# Shaping a nanobody against serine acetyltransferase

The target was serine acetyltransferase from a Terrabacteria organism, possibly a single domain of the enzyme. The site combined strands and loops, with hydrophobic, polar and charged side chains close together.

Target sequence: MKLFGAEIPTSVPVGEGFELAHGGFGVVVHSKSQIGKRVKIYPGVTLGRADIYRPASESRFEGIVIEDDVILAPGAKVLCKEGVLMVRRGTVVGANAVLLESTGENEIWAGMPARCVGKRE

Starting nanobody: DVQLQASGGGSVQAGGSLRLSCVASQNIYSFFSLGWYRQVPGSQRERVALIVNENIDYAGSVEGRFTISRDNAKNSIYLQMNNLKPEDSAVYYCRAVLSGEYWGQGTQVTVSS

A model of the two together, with the target as the first chain:
Amino acid sequence: MKLFGAEIPTSVPVGEGFELAHGGFGVVVHSKSQIGKRVKIYPGVTLGRADIYRPASESRFEGIVIEDDVILAPGAKVLCKEGVLMVRRGTVVGANAVLLESTGENEIWAGMPARCVGKRE
Amino acid sequence: DVQLQASGGGSVQAGGSLRLSCVASQNIYSFFSLGWYRQVPGSQRERVALIVNENIDYAGSVEGRFTISRDNAKNSIYLQMNNLKPEDSAVYYCRAVLSGEYWGQGTQVTVSS
């Protein structure tokens, strides 16, 4: 699905209630992604490979899963080097955070590189 | 909990073909990814073929010779292996990803010169 101001491949499954805040300007989603229900994505978010210095044929990147009720705040970068990176249900990835590993459920992650700084209440 | 049952391995002469099958204990249409991996003793398990959404990736060493497919009605994943070479000898594992990662028990493929 390619929307105004965002690049989300049509092959990416998107759950019920998915929201692109502010039209999703600058959002880029890798084709090996899955977006769950009621996910909210703010402008400038990237779901992509961390190993971009490798040709695709040599990459160990296998995908990014954004589970239900996740919020990706403005400018958050979800970057996966290998295997599958999972942003678990209810987790918030803070503005301009650089997330390089899978999360637990209902967590709050911030910083560069992002770290868990709390639980979502 | 997802269980995967792999089958179809065996011995074959170089240049031959085999078809591996993997049956899941539940419906596979909603799985994030489905794939086949292989491992020789003393080495890390390596990706052979992967389906993620509409994307299908193959290892360079098998491209053009192997074909991964799925049959959602039969909850099954297949690997058609043609023009087999001795270096394809390994234990082949199917893998599925949903909320977690699930592996089949493996099926041995042996290709003789």
């Amino acid at each position: 699905m390619k929307l105004f101001g965002a690049e989300i491949p049509t092959s990416v499954p998107v759950g019920e209630g998915f929201e692109l805040a502010h039209g999703g300007f600058g959002v880029v989603v890798h084709s090996k992604s899955q977006i769950g229900k009621r996910v909210k994505i703010y402008p400038g978010v990237t779901l992509g490979r961390a190993d971009i210095y490798r040709p695709a044929s040599e990459s160990r990147f296998e995908g990014i899963v954004i589970e239900d009720d996740v919020i990706l705040a403005p400018g958050a970068k979800v970057l996966c080097k290998e295997g599958v990176l999972m942003v678990r249900r209810g987790t918030v990835v803070g503005a301009n955070a650089v997330l390089l590993e899978s999360t637990g459920e209902n967590e709050i992650w911030a910083g560069m590189p992002a770290r868990c700084v709390g639980k979502r209440e | 909990d997802v269980q995967l049952q792999a089958s179809g391995g065996g011995s074959v002469q170089a240049g031959g073909s085999l078809r591996l099958s993997c049956v899941a204990s539940q419906n596979i249409y909603s799985f994030f990814s489905l794939g086949w991996y292989r491992q020789v003793p003393g080495s890390q398990r390596e990706r052979v073929a992967l389906i993620v959404n509409e994307n299908i990736d193959y290892a360079g060493s098998v491209e053009g010779r192997f074909t991964i497919s799925r049959d959602n009605a039969k909850n099954s994943i297949y690997l058609q292996m043609n023009n087999l070479k001795p270096e394809d000898s390994a234990v082949y594992y199917c893998r599925a990803v949903l909320s977690g990662e699930y592996w089949g028990q493996g099926t041995q493929v042996t290709v003789s010169s």

Residues were numbered sequentially along each chain, not by an antibody scheme. Every structure and every effect on binding described here was computed, not measured.

At the start, the nanobody's CDR1 lay against the target's strands, and CDR2 met the target around Ser11 and Lys32. The framework and CDR3 converged on the target's Glu62, and CDR3 also reached the target's Arg88.

## 1. E54H, N55Q and S99W

In the binder's CDR2, Glu54 rested against the target's Ser11, while Asn55 hydrogen-bonded to the target's Ser31 and touched its Lys32. In CDR3, the backbone of Ser99 bonded to the target's Arg88. With all three replaced, predicted affinity decreased sharply. The variant could not be placed reliably, so no contacts explained the loss.

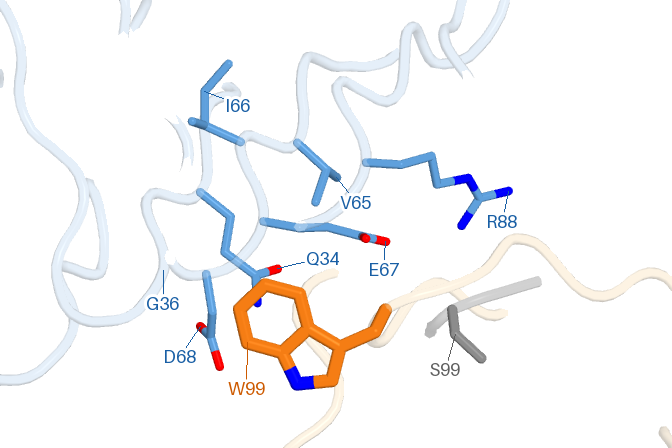
S99W near the target's Val65, Glu67 and Arg88, with the old side chain gray, the new one orange and target residues blue. Here and below, any dashes link polar atoms that lie close in one sampled model; the discussion ignores those that don't recur across predictions.

## 2. R95K

The binder's Arg95, in CDR3, formed a salt bridge with the target's Glu62. Lysine there improved predicted binding, and this variant became the best design so far. The salt bridge remained, so the contacts did not explain the gain. Perhaps the slimmer side chain fitted more easily beside the binder's Tyr37 and Arg47, which shared that glutamate.

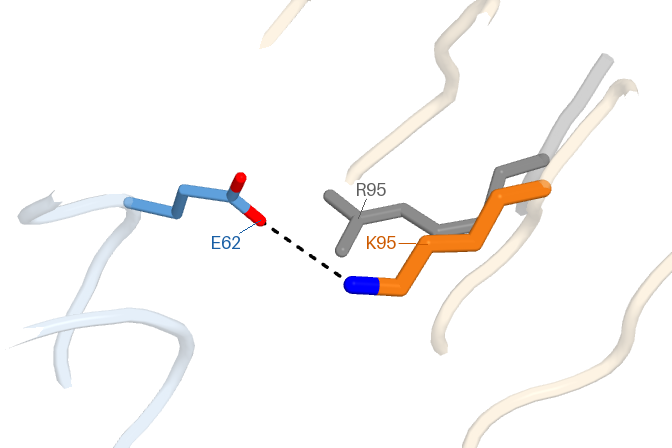
R95K beside the target's Glu62.

## 3. S30I, F32I and E54G

In the binder's CDR1, Ser30 grazed the target's Gln34, and Phe32 spread across the target's Lys32, Ser33, Gln34, Gly63, Val65 and Val84. The binder's Glu54 met the target's Ser11. These edits were predicted to be very harmful, and no dependable binding position emerged. Losing the broad aromatic ring was a plausible cause, though not isolated here.

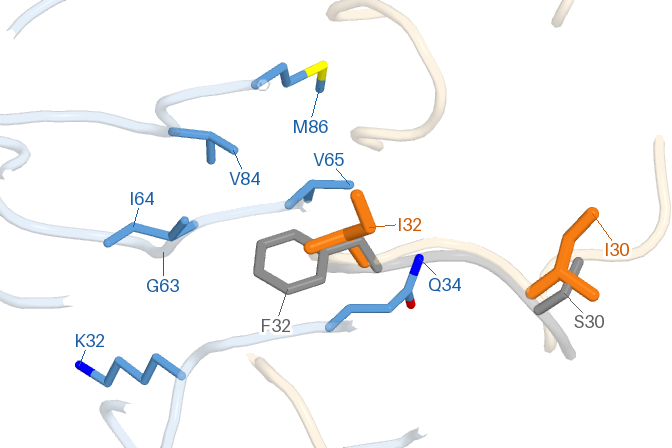
F32I and S30I, overlaid on the earlier design's pose, near the target's Gln34, Val65 and Val84.

## 4. L50F, E54Y and V97I

The binder's Leu50, in CDR2, leaned on the target's Glu62, and its Glu54 on the target's Ser11. Its Val97, in CDR3, skimmed the target's Val84 and Met86. Predicted binding was greatly reduced. The new Phe50 added contact with the target's Lys32 and Ile97 settled against the target's Val84, while Tyr54 found no lasting partner. Extra hydrophobic bulk may have suited this charged area poorly.

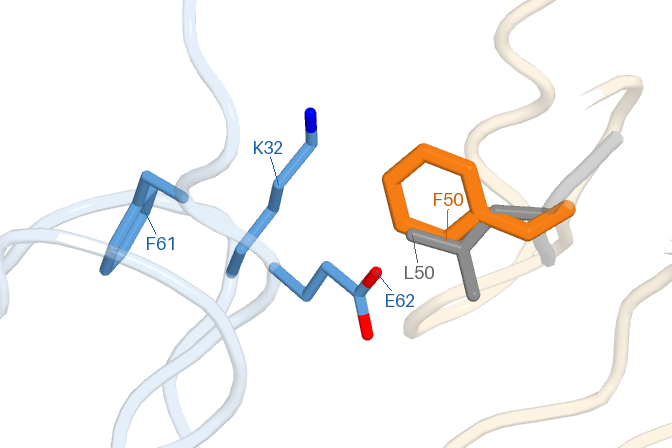
L50F with the target's Lys32, Phe61 and Glu62.

## 5. S30K, F32Q and N53I

Here the binder's lightly engaged Ser30 and broadly engaged Phe32 changed along with Asn53. That CDR2 residue touched the target's Pro13 and hydrogen-bonded to the backbone of its Ser31 and Ser33. Predicted affinity fell steeply, and the pose was uncertain. Glutamine would cover valines poorly, and an isoleucine side chain cannot hydrogen-bond, so either edit could have contributed.

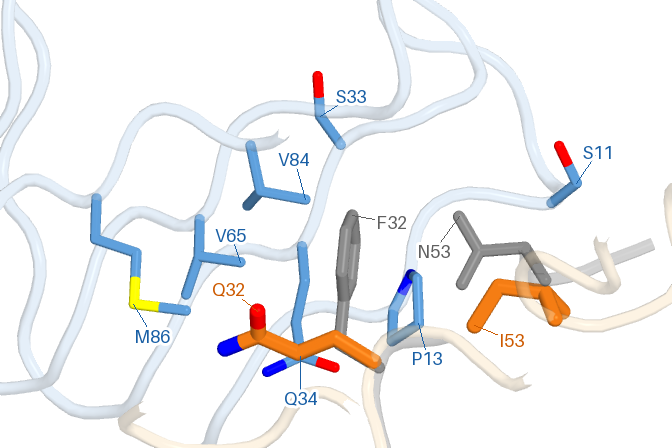
F32Q and N53I, overlaid on the earlier design's pose, near the target's Pro13, Ser33, Val65 and Val84.

## 6. L50F, S99F and G100R

The binder's Leu50 lay against the target's Glu62, Ser99 held the target's Arg88 through its backbone, and Gly100 had no consistent partner. The combination was predicted to diminish binding severely. Phe50 again reached the target's Lys32, Phe99 kept the backbone bond, and Arg100 brushed the target's Met86. Two nonpolar rings among charged residues may have been costly, but the contacts singled out no cause.

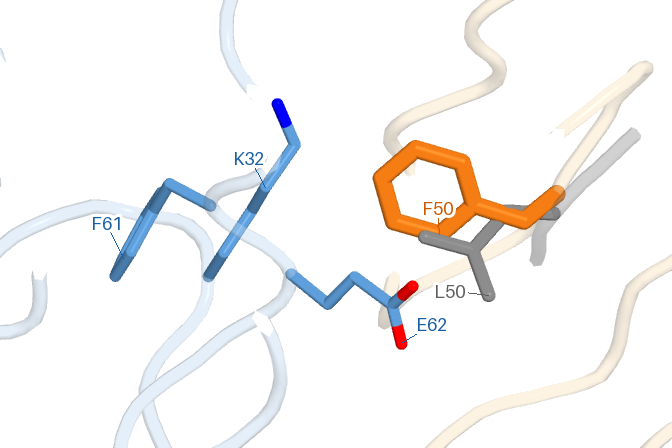
L50F among the target's Lys32, Phe61 and Glu62.

## 7. L50Y, N55S and V97I

In the best design so far, the binder's Leu50 met the target's Glu62, Asn55 the target's Lys32, and Val97 the fringe of the target's Val84 and Met86. A large decrease in predicted affinity followed. Tyr50 contacted that lysine instead of the glutamate, Ser55 hardly reached it, and Ile97 leaned on the target's Val84. The binder's Phe32 also lost the lysine, and its Glu54 lost the target's Ser11, suggesting that the larger ring had displaced its neighbors.

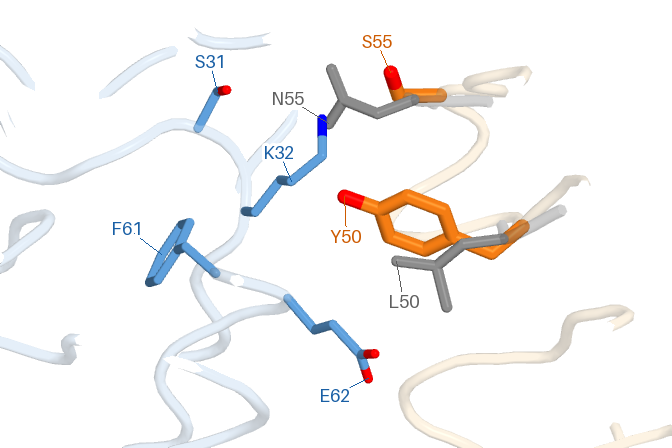
L50Y and N55S near the target's Ser31, Lys32 and Glu62.

## 8. S30T, F32G and V97G

The binder's Phe32 and Val97 both faced the target's Val84, while its Ser30 sat at the edge of the target's Gln34. Predicted binding was much reduced, with no trustworthy arrangement of the complex. Two glycines would remove hydrophobic cover and might also loosen the loops.

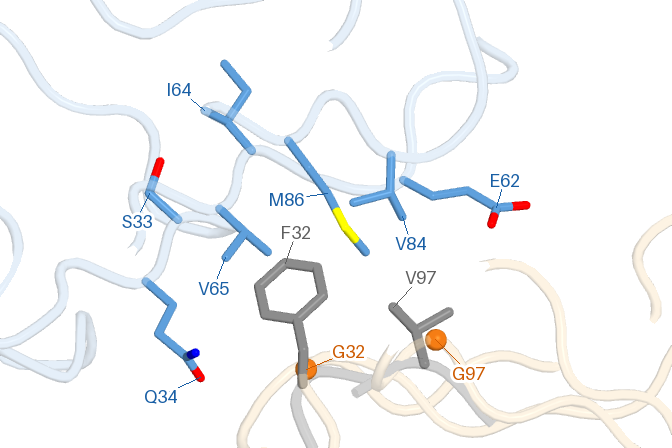
F32G and V97G, overlaid on the earlier design's pose, near the target's Val65, Val84 and Met86.

## 9. N53H, N55M and D57Y

All three edits fell in the binder's CDR2. Asn53 bonded to the target's backbone at Ser31 and Ser33, Asn55 touched the target's Lys32, and Asp57 formed a salt bridge with that lysine. Predicted affinity decreased. His53 kept only the bond to Ser33, Met55 shifted to the target's Ser11, and Tyr57 lay against the lysine without balancing its charge. The binder's Gln44 gained a hydrogen bond to the target's Arg60, but this apparently did not make up for the lost polar pairings.

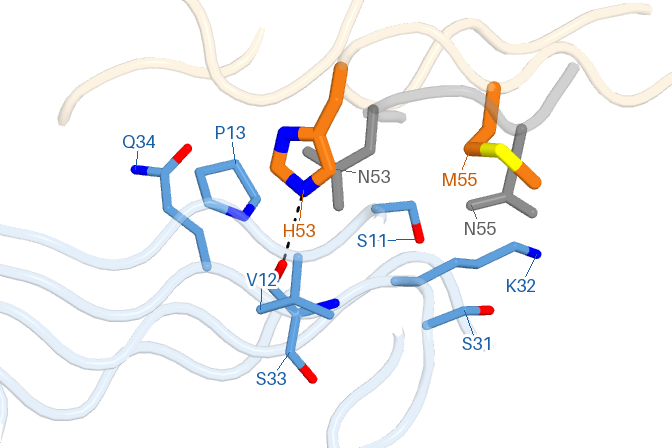
N53H and N55M beside the target's Ser11, Pro13, Ser31 and Ser33.

## 10. S99R

The binder's Ser99 engaged the target's Arg88 through a backbone hydrogen bond. With arginine in its place, predicted binding was essentially unchanged, and the edit was not kept. Arg99 retained the bond and added a salt bridge to the target's Glu105, but it also brought positive charge near the target's Arg88. Attraction and repulsion may have canceled.

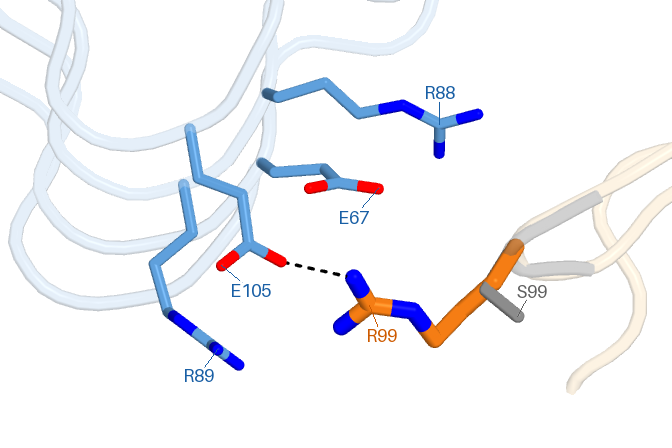
S99R among the target's Glu67, Arg88, Arg89 and Glu105.

## 11. N55Y, L98G and S99F

The binder's Asn55 touched the target's Lys32. In CDR3, Leu98 grazed the target's Met86, and Ser99 bonded to the target's Arg88. This set was predicted to be strongly harmful. Tyr55 lay against the target's Ser31 and Lys32, Gly98 made only faint contacts, and Phe99 kept the backbone bond. The contacts offered little explanation, though a more flexible CDR3 or rings in polar surroundings might have mattered.

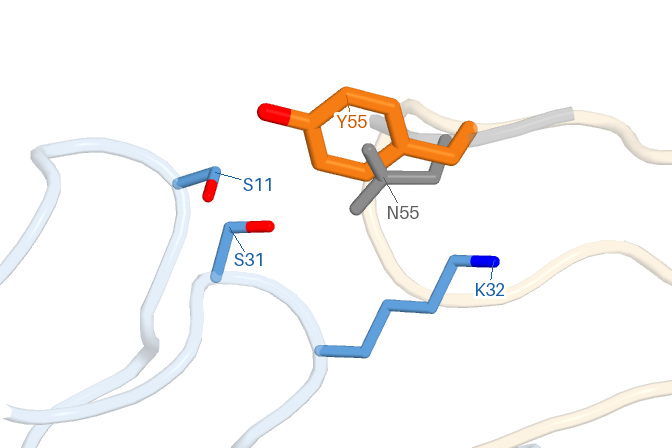
N55Y near the target's Ser11, Ser31 and Lys32.

## 12. L50R, V52H and E54Y

Along the binder's CDR2, Leu50, Val52 and Glu54 rested on the target's Glu62, Lys32 and Ser11, respectively. Predicted affinity dropped markedly, and the model gave no reliable placement. Every replacement was larger, so crowding was possible, as was repulsion between the binder's Arg50 and the target's Lys32.

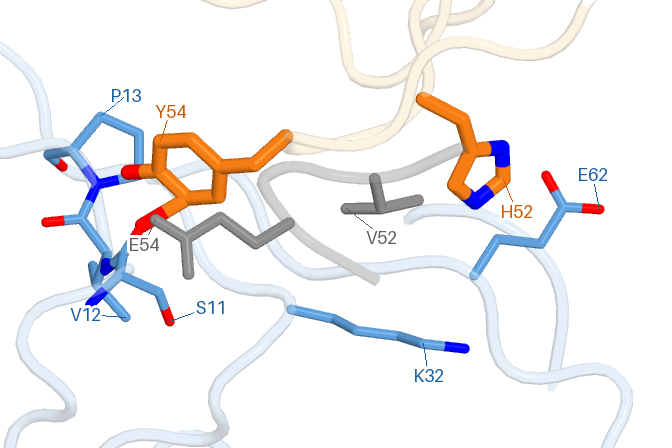
E54Y and V52H near the target's Ser11, Pro13, Lys32 and Glu62.

## 13. E54S, N55D and S99R

The binder's Glu54 met the target's Ser11, Asn55 the target's Lys32, and the backbone of Ser99 the target's Arg88. Together these edits were predicted to boost binding, and all three entered the best design so far. Asp55 formed a salt bridge with the target's Lys32 and a hydrogen bond to its Ser31. Ser54 only skimmed the target's Ser11, which the binder's Asn53 now touched, and Arg99 paired with the target's Glu105. Since S99R alone had been neutral, the CDR2 edits probably mattered, perhaps by moving a negative charge closer to the lysine.

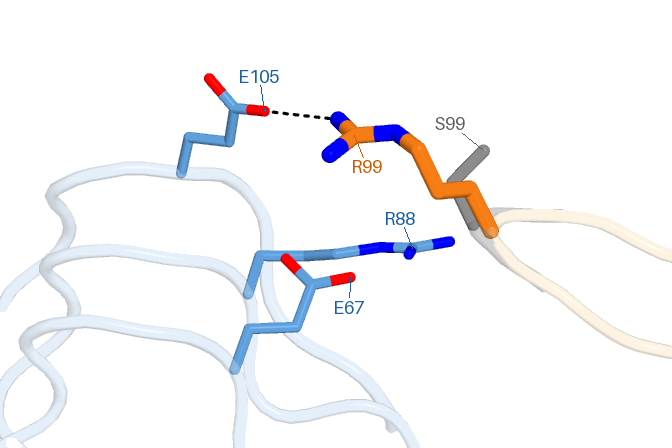
S99R with the target's Glu67, Arg88 and Glu105.

## 14. D55T and R99Y

The binder's Asp55 and Arg99 formed salt bridges with the target's Lys32 and Glu105, respectively. Replacing both greatly reduced predicted binding. Thr55 had no stable contact, and Tyr99 kept just the backbone bond to the target's Arg88. The binder's Arg47 also lost its salt bridge to the target's Glu62 and sat near the target's like-charged Lys32. The combined loss of charge pairs was the likely reason.

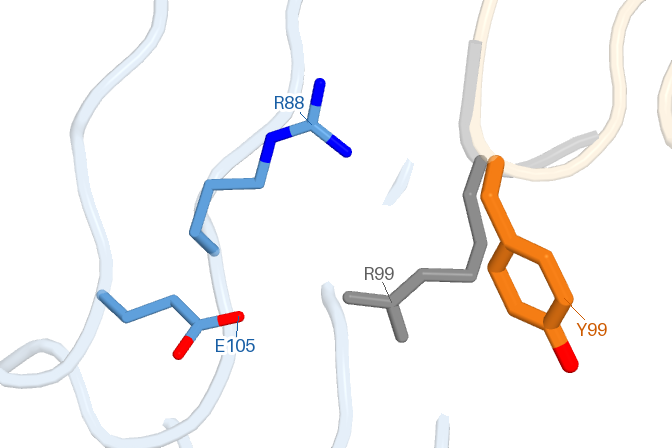
R99Y beside the target's Arg88 and Glu105.

## 15. F32I

This edit changed only the binder's Phe32, which covered the target's strands around Gln34, Val65 and Val84. Predicted affinity decreased drastically. Ile32 still touched those residues and gained a backbone hydrogen bond to Gln34, but it no longer reached the target's Lys32, Ser33 or Gly63. Hydrophobicity alone was apparently insufficient, and the ring's broad, flat shape seemed to matter.

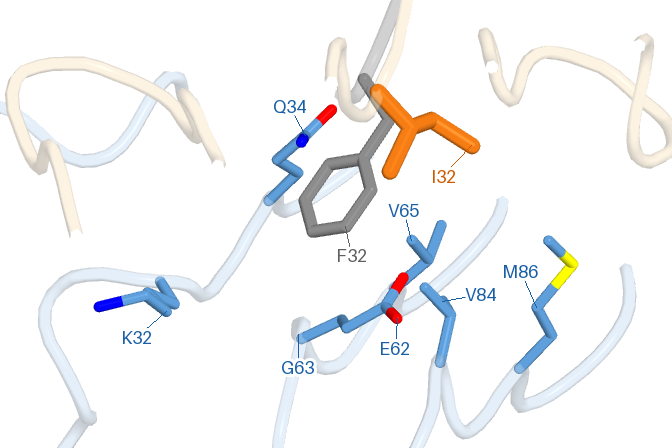
F32I against the target's Lys32, Gln34, Gly63, Val65 and Val84.

## 16. S30Q, S54V and D55S

The binder's Ser30 and Ser54 lightly touched the target's Gln34 and Ser11, while Asp55 held the target's Ser31 and Lys32. The edits were predicted to diminish binding. Gln30 found no regular partner, Val54 took over contact with the target's Ser11 from the binder's Asn53, and Ser55 scarcely reached the lysine. Losing the aspartate's salt bridge and hydrogen bond probably contributed.

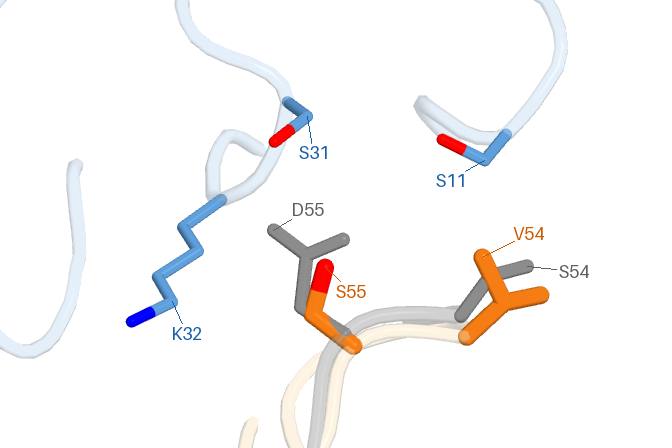
D55S and S54V near the target's Ser11, Ser31 and Lys32.

## 17. L98K and G100R

In the binder's CDR3, Leu98 brushed the target's Met86, and Gly100 made no lasting contact. Predicted affinity increased, making this the best design so far. Both new side chains only grazed that methionine, so direct contacts did not explain the gain. Longer-range attraction to the target's glutamates was possible, but neither edit was tested alone.

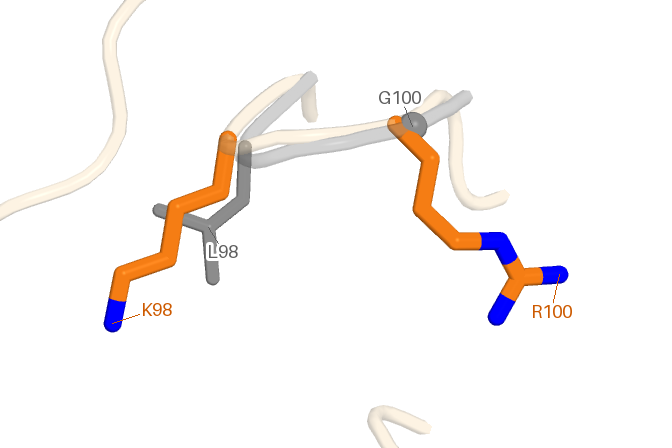
L98K and G100R, with no target residue close enough to be drawn.

## 18. L50F, S54T and D57T

The binder's Leu50 lay on the target's Glu62, Ser54 skimmed the target's Ser11, and Asp57 paired with the target's Lys32. This variant was predicted to be harmful. Phe50 touched both the lysine and the glutamate, and Thr54 rested on the serine, but Thr57 hardly met the lysine. The added packing apparently could not replace a salt bridge.

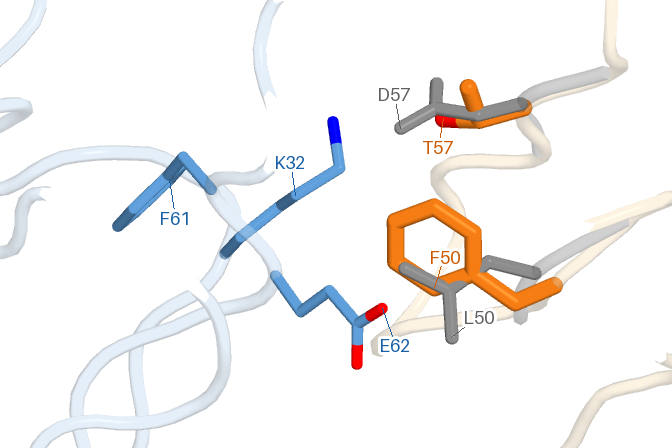
L50F and D57T near the target's Lys32, Phe61 and Glu62.

## What this target wants from a binder

The overall best was variant 17, carrying E54S, N55D, R95K, L98K, S99R and G100R. Its predicted binding was greatly improved over the start, and its interface was modelled with confidence.

Final nanobody: DVQLQASGGGSVQAGGSLRLSCVASQNIYSFFSLGWYRQVPGSQRERVALIVNSDIDYAGSVEGRFTISRDNAKNSIYLQMNNLKPEDSAVYYCKAVKRREYWGQGTQVTVSS

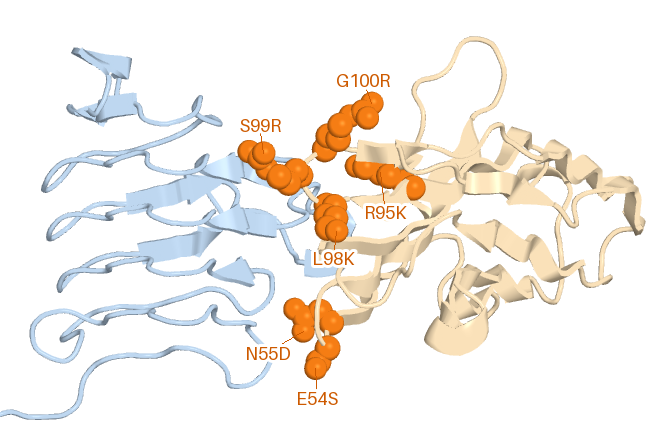
The whole final complex, with the target pale blue, the binder pale orange and side chains that differ from the start as orange spheres.

The predictions favored phenylalanine at binder position 32, spanning the target's strands, where even isoleucine fell far short. In CDR2 they favored Asp55 and Asp57 for the target's Lys32, with Asn53 bonding to the nearby target backbone, modest aliphatic side chains at 50 and 52, and a small serine at 54. The target's Glu62 was held by the binder's Tyr37, Arg47 and a positive residue at 95, preferably lysine. Positive side chains at binder positions 98 to 100 were favored in combination, with Arg99 finally pairing with the target's Glu67 and Glu105 despite its neighboring arginines.

The predictions disfavored replacing the binder's Phe32, removing its CDR2 aspartates, and putting aromatic rings at its positions 50, 54, 55 or 99. Only the first of these was tested by a single edit, so the others remained inferences from combinations.